Engineer: The binder covers a mostly helical surface of the bacterial Tol-Pal protein YbgF, where hydrophobic side chains lie among charged ones.
The target sequence is: MEIGKKDIGGDTSKSTGNGVAKNQGKIQDKDKAYSAAYQIFKDGNYGKARTEFQNFLTTYPDTEHSDNAQFWIGECYFFEKKYEQAILEYEKVVKNYPRGSKVPYAFLKQGLSFLNLGDKTSAKLLLQQVIKDYPNTNQARIARAKLQEIK
The starting 91-residue minibinder is: MDAEEIIEKMADRDMRIKIILILLKRIARRRGGSSEEAKKEFVELLRQQRDDLSDEEIRLFIAVFMQMMGGVFSEEDVEELFEEIFEEDEE

In silico complex, binder last:
């Protein structure tokens, strides 16, 4: 396997360490694992991306990427239109990373997932949760707009 | 107090429990079609959450599910589903 598809070979605008600690820099190992899983997600291979994000979380359960990785598992299910599974994975973001930056996103996406299931009551519950707990976020603004549409 | 009353009180204090209960009720109310299909969906839902729920919580969900599916269930029926939820994936 070639080194990150040369996406790393100076393509990352801020990365100057593209060849520095390419193997046992433990920080680079988790960053590479996360980036590889995210690339698979961007390619639309949601089943494989889910597996790779889950492998990442098994290896690195508590890093700056870990709430994102859990959120992306939910996104994989969401884009596959498996909304019940998405809701449950988003709940793991809330439970396992309650102070993480993805929590308001998770509540919003749970609400949107319930809307796609046709469950307006549950959708309102989750949309109101993000407004209540994260009122000054873009996700709360989106949730307020969405609640107006559900009426 | 029966299982549904207990789990509803827990759901009032725990969003995770409330979400699982909502999804369980959706499965059980899906029109009363194939009970085997509903059972499979229920087991999969709980397997996805089994590491985050206590054994007692899982048993409560099983009892609520069986009650909603309209049958009379024994303790052995509950234990069979409990074991199925914790069954390891086959290689």
């Amino acid at each position: 396997m070639e080194i990150g598809k040369k996406d790393i070979g100076g393509d990352t605008s801020k990365s100057t360490g593209n060849g520095v600690a390419k193997n046992q820099g433990k920080i680079q190992d988790k960053d590479k694992a996360y980036s590889a899983a995210y690339q698979i997600f961007k390619d639309g291979n949601y089943g494989k991306a889910r597996t790779e994000f889950q492998n990442f979380l098994t290896t690195y359960p508590d890093t700056e990427h870990s709430d994102n990785a859990q959120f992306w598992i939910g996104e994989c299910y969401f884009f596959e239109k498996k909304y019940e599974q998405a809701i449950l994975e988003y709940e793991k973001v809330v439970k396992n990373y309650p102070r993480g930056s993805k929590v308001p996103y998770a509540f919003l996406k749970q609400g949107l997932s319930f809307l796609n299931l046709g469950d307006k009551t549950s959708a309102k519950l989750l949309l109101q949760q993000v407004i209540k707990d994260y009122p000054n976020t873009n996700q709360a603004r989106i949730a307020r707009a969405k609640l107006q549409e559900i009426k | 107090m029966d299982a549904e009353e207990i789990i509803e009180k827990m759901a009032d204090r725990d969003m995770r429990i409330k979400i699982i209960l909502i999804l369980l009720k959706r499965i059980a109310r899906r029109r009363g079609g194939s009970s085997e299909e509903a059972k499979k969906e229920f087991v999969e839902l709980l397997r996805q959450q089994r590491d985050d729920l206590s054994d007692e919580e899982i048993r409560l969900f099983i009892a609520v599910f069986m009650q909603m599916m309209g049958g009379v269930f024994s303790e052995e029926d509950v234990e069979e589903l409990f074991e199925e939820i914790f069954e390891e994936d086959e290689e």

Analyst: Its second and third helices make the contacts. Every structure and binding effect here is computed, not measured. Each mutant is compared with the parent, the best design so far.

Engineer: Would I to H at position 19, with R to Y at position 26, change binding?

Analyst: Yes, it is predicted to weaken. In the parent's second helix, I19 grazes the target around I87 and L88, while R26 forms a salt bridge with target E84 and hydrogen-bonds to the L117 backbone. Tyrosine cannot supply that charge, but the mutant has no reliable docking, so the cause is uncertain.

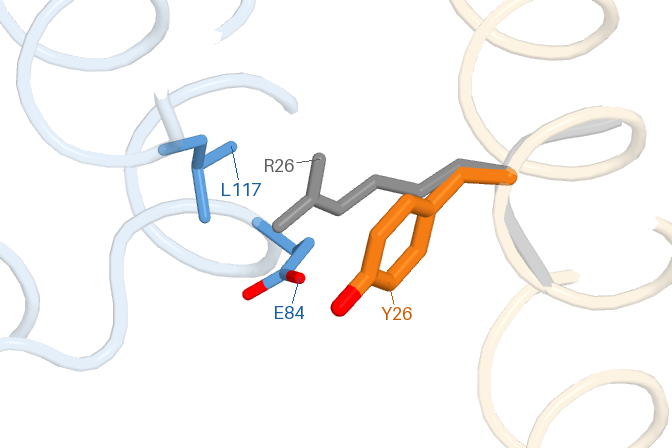
R to Y at position 26, overlaid on the parent's pose near E84 and L117, with the old side chain gray, the new orange and target residues blue. Each close-up shows one of several predicted models, with close polar atoms joined by dashes; the text follows the consensus of the predictions, so the two can differ.

Engineer: Where does M to R at position 15, with R to L at position 16, stand?

Analyst: Ahead in the predictions, so it becomes the parent. On the second helix, M15 hardly reaches the target, whereas R15 pairs with target E91, hydrogen-bonds to Q110 and rests against F107. L16 makes little contact, but removes a positive charge beside target K95. Either swap could help.

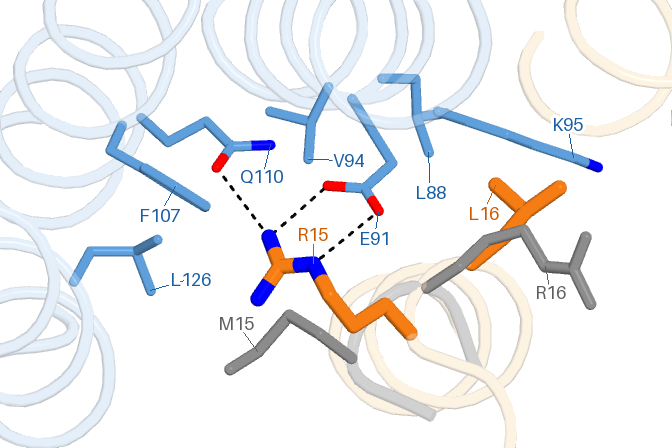
M to R at position 15 and R to L at position 16, near target E91, K95, F107 and Q110.

Engineer: L to H at position 16 and Q to M at position 49: gain, loss or wash?

Analyst: A predicted gain, and both carry forward. H16 settles against target E91 and K95, which leucine only brushes. On the third helix, M49 keeps glutamine's contact with target L88 and adds K92, whose long hydrocarbon stem suits a nonpolar neighbour.

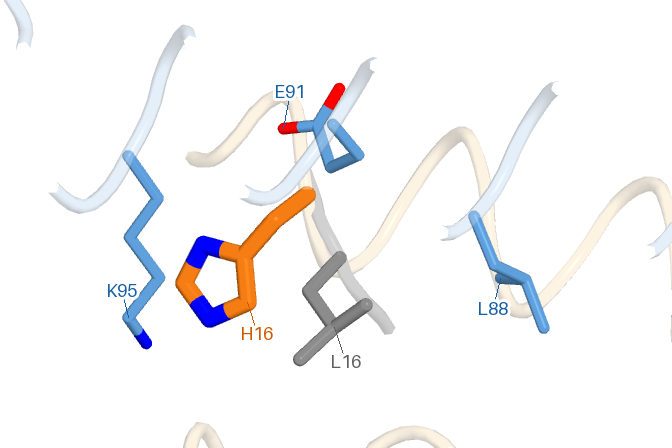
L to H at position 16, near target L88, E91 and K95.

Engineer: Does L to M at position 23, with L to Q at position 45, make the binder stick better?

Analyst: No, predicted binding is far worse. The parent's L23 nestles against target E84, I87, L88 and F114, and L45 skims L88. The mutant finds no convincing pose. A more flexible side chain at 23 or a polar one at 45 may suit this greasy patch poorly.

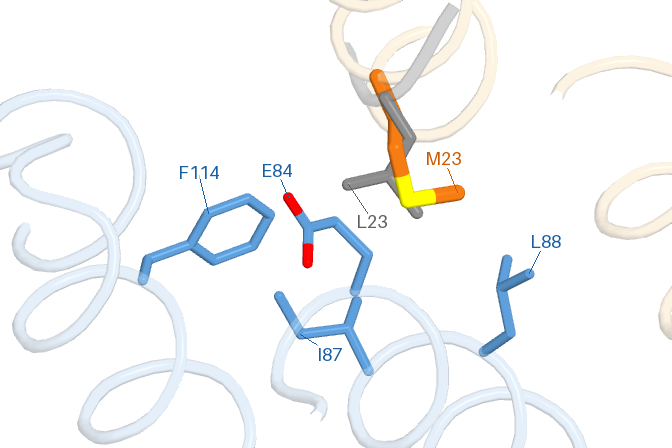
L to M at position 23, overlaid on the parent's pose near target E84, I87, L88 and F114.

Engineer: What would you anticipate from L to E at position 23 and Q to F at position 48?

Analyst: A steep predicted decline, with no dependable pose. Glutamate would put charge into leucine's hydrophobic seat, near target E84. Binder Q48 hydrogen-bonds to target E89 and the Q85 backbone, which phenylalanine's ring cannot do.

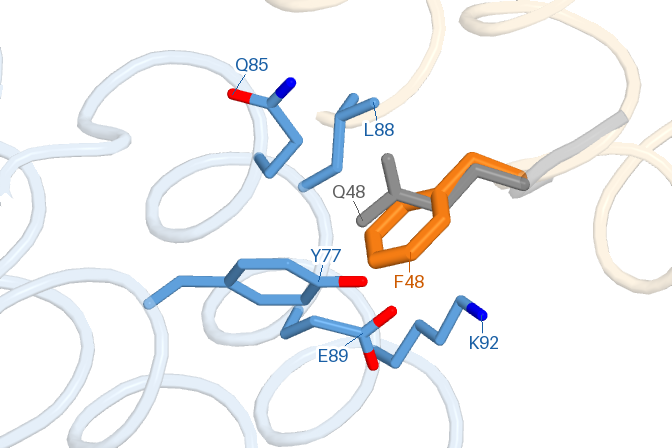
Q to F at position 48, overlaid on the parent's pose near target Q85, L88, E89 and K92.

Engineer: Would I to R at position 22 leave binding any different?

Analyst: Yes, stronger in the model, and this is the new parent. Isoleucine only lies against target F114. Arginine keeps that contact and adds a salt bridge to loop residue D119 and a hydrogen bond to S122. Its length apparently lets it serve both nonpolar and polar partners.

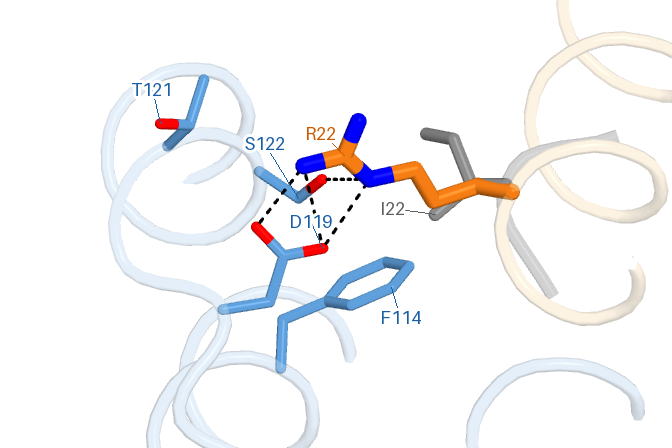
I to R at position 22, near target F114, D119 and S122.

Engineer: Where does R to N at position 15, with Q to K at position 48, fall?

Analyst: Far behind the parent in predicted binding. Asparagine is short and neutral, so it cannot reproduce the salt bridge to target E91. Lysine replaces glutamine's hydrogen-bonding amide with a positive charge near target K92. Both explanations are inferences, since the mutant's placement is unresolved.

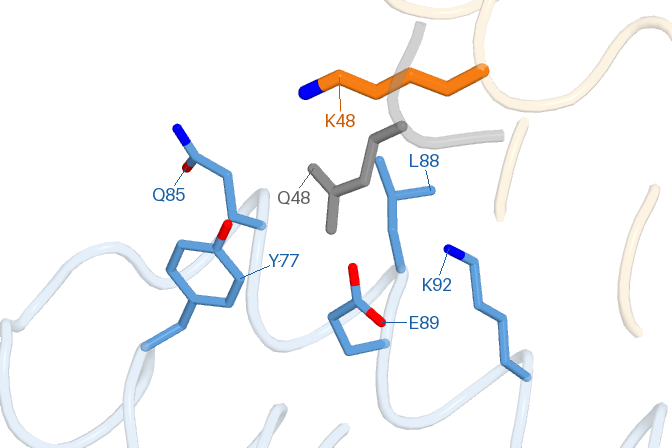
Q to K at position 48, near target Q85, L88, E89 and K92.

Engineer: Quick check on H to L at position 16: gain, loss or wash?

Analyst: A predicted loss, so histidine stays. Both side chains touch target E91 and K95, though binder D52 loses its packing against K92. The contacts explain little; a polar ring may simply suit those charged neighbours better.

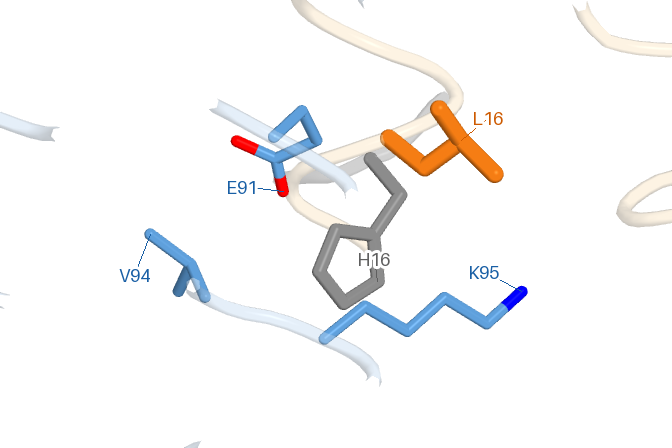
H to L at position 16, near target E91, V94 and K95.

Engineer: Does R to S at position 15, with Q to E at position 48, improve binding?

Analyst: No, computed binding drops sharply, and no pose is trustworthy. Serine is too small to span target E91, F107 and Q110 as arginine does. Glutamate keeps glutamine's shape, but loses its hydrogen-bond donor and probably repels target E89.

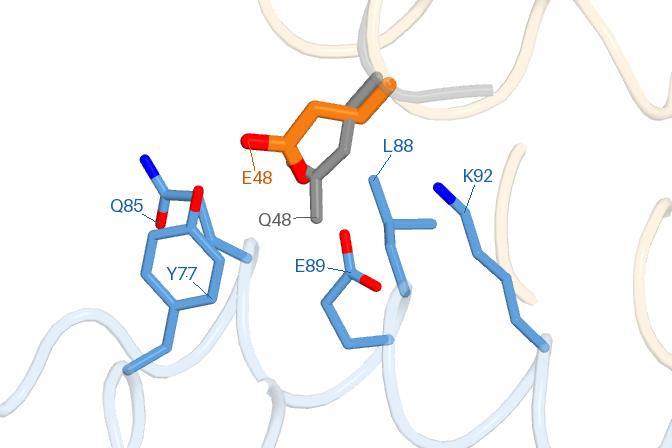
Q to E at position 48, overlaid on the parent's pose near target Q85, E89 and K92.

Engineer: What do you expect from R to E at position 15 alone?

Analyst: A large predicted decline. E15 scarcely meets target E91, and the salt bridge and the F107 and Q110 contacts vanish. Binder H16 picks up V94, but R22 loses its bridge to D119. This lone swap shows how much position 15 matters, probably because a charge attraction becomes a repulsion.

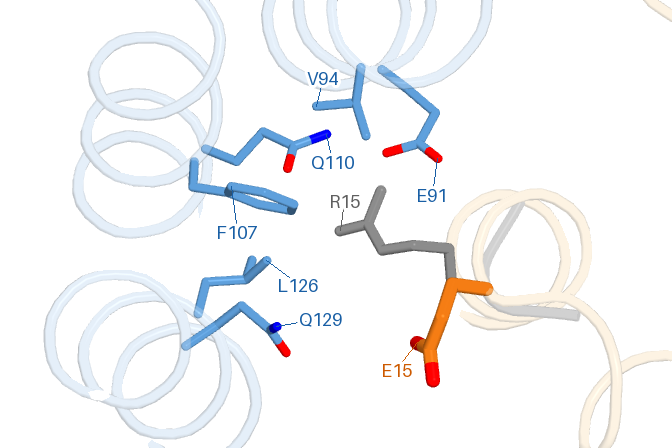
R to E at position 15, near target E91, F107 and Q110.

Engineer: Would R to H at position 15, with R to Y at position 22, bind differently?

Analyst: Yes, much more weakly, by prediction. H15 still touches target F107 and hydrogen-bonds to E91 and Q110, while Y22 lies against F114, S122 and L125. Yet both arginine salt bridges are gone, as is the one from binder D52 to target K92. Largely neutral rings seem poor substitutes for those charges.

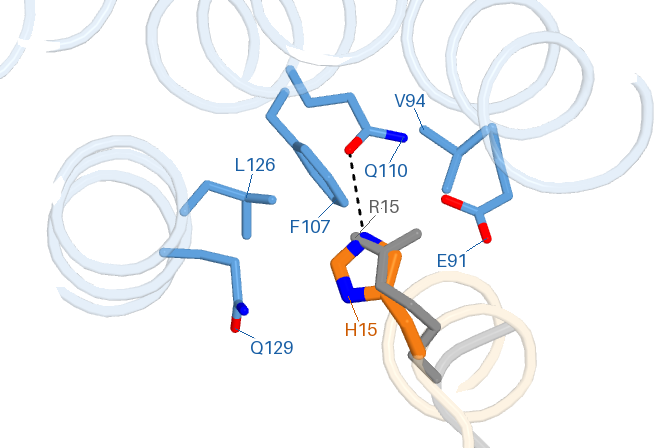
R to H at position 15, near target E91, F107 and Q110.

Engineer: How does I to V at position 19, with Q to V at position 48, compare?

Analyst: It is modelled behind the parent. Position 19 trades target F114 for E91. V48 touches Q85, L88 and E89 and keeps the backbone hydrogen bond to K92, but loses glutamine's bonds to Q85 and E89. That may be the cost, though the swaps cannot be separated.

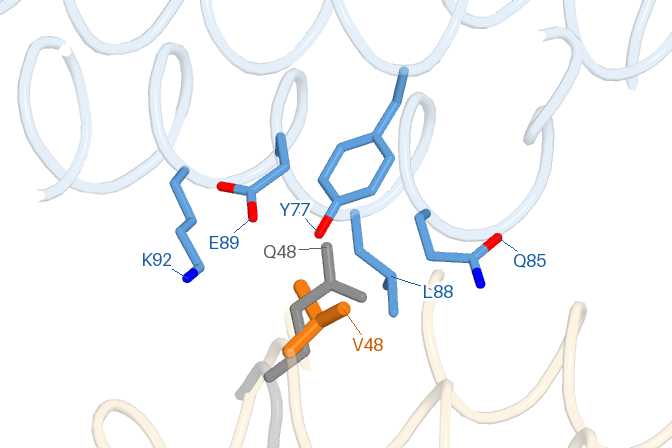
Q to V at position 48, near target Q85, L88, E89 and K92.

Engineer: L to V at position 23 and Q to K at position 48: gain, loss or wash?

Analyst: A heavy predicted loss. The shorter V23 retains target E84, I87 and L88 but misses F114, and K48 keeps only the backbone bond to K92. Binder R22 and R26 also lose their salt bridges, and binder E41 comes near the like-charged E84, suggesting a wider disturbance.

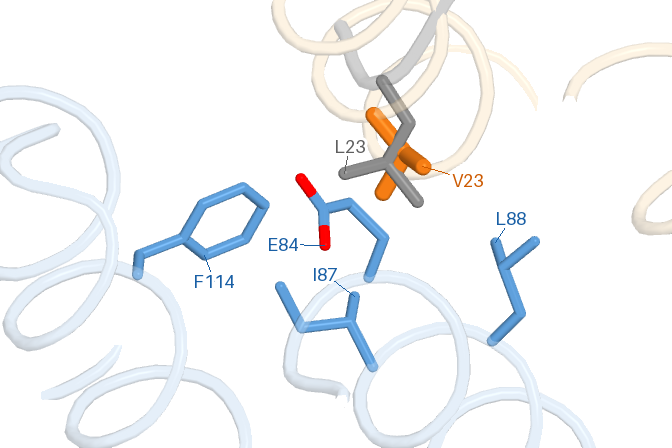
L to V at position 23, near target E84, I87, L88 and F114.

Engineer: Does L to Y at position 23, with M to Q at position 49, help it stick?

Analyst: No, predicted binding is much worse, without a credible pose. Tyrosine may be too bulky for leucine's place between target I87, L88 and F114. Glutamine also replaces the nonpolar methionine that lies against L88 and K92.

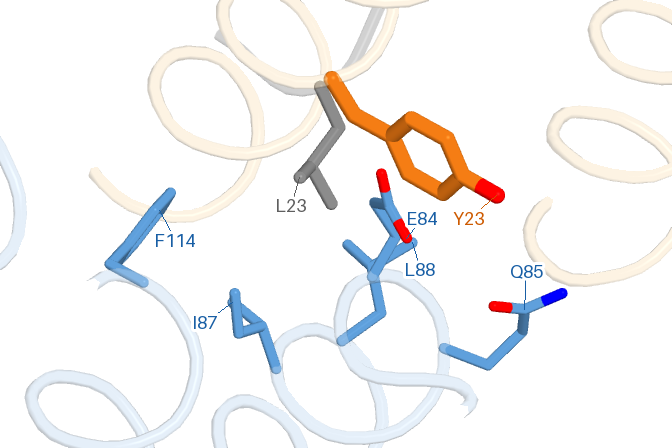
L to Y at position 23, overlaid on the parent's pose near target I87, L88 and F114.

Engineer: What would you anticipate from A to K at position 38 and M to W at position 49?

Analyst: A predicted improvement, and both are kept. Position 38, on the third helix, has no lasting target contact either way. W49 retains target L88 and K92, adds E91 and K95, and hydrogen-bonds to the L88 backbone. Binder R15 gains V94 and L45 gains E84, although R30 loses a salt bridge to E84. The broad tryptophan ring is the likelier contributor, but it is not tested alone.

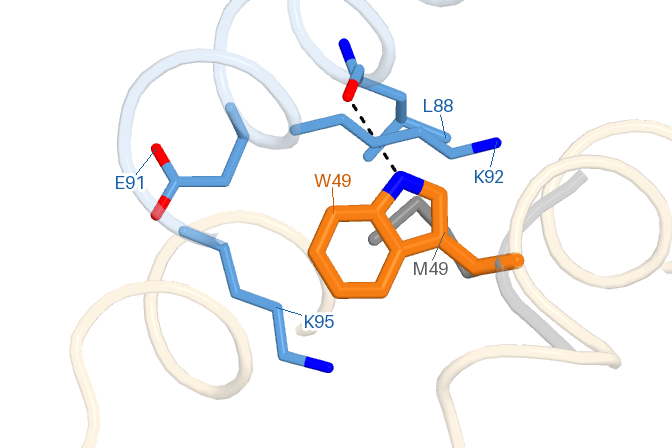
M to W at position 49, near target L88, E91, K92 and K95.

Engineer: Which design comes out best?

Analyst: That last mutant, which has a confidently modelled interface and is predicted to bind far better than the start. It carries R15, H16, R22, K38 and W49.
Its sequence is: MDAEEIIEKMADRDRHIKIILRLLKRIARRRGGSSEEKKKEFVELLRQWRDDLSDEEIRLFIAVFMQMMGGVFSEEDVEELFEEIFEEDEE

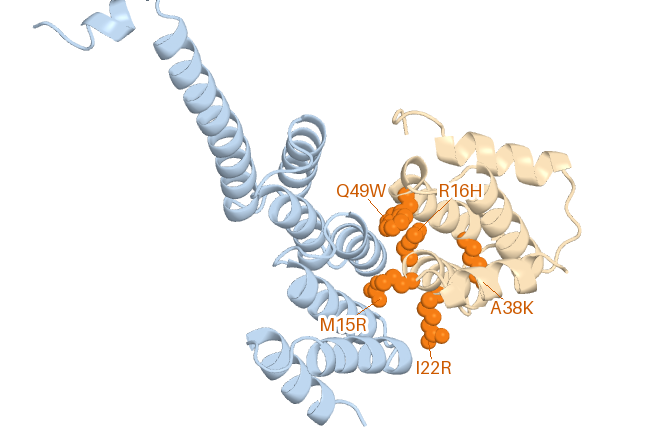
The final complex, with the target pale blue, the binder pale orange and side chains that differ from the start as orange spheres.

Engineer: So what does this target want from a binder?

Analyst: The predictions favor a hydrophobic centre ringed by matched polar contacts. Binder L23 and L45 cover the patch around target L88, with W49 spreading toward K92 and K95. Long, positive arginines at 15 and 22 reach target E91 and D119, and histidine beats leucine at 16. Q48 offers an amide to target Q85 and E89, R26 holds the L117 backbone, and D52 pairs with K92.

They argue against an acid at 15, and more tentatively against short or neutral residues there, or a positive charge at 16 beside target K95. Every mutant replacing L23 or Q48 falls behind, so both are worth keeping, although neither is ever swapped alone.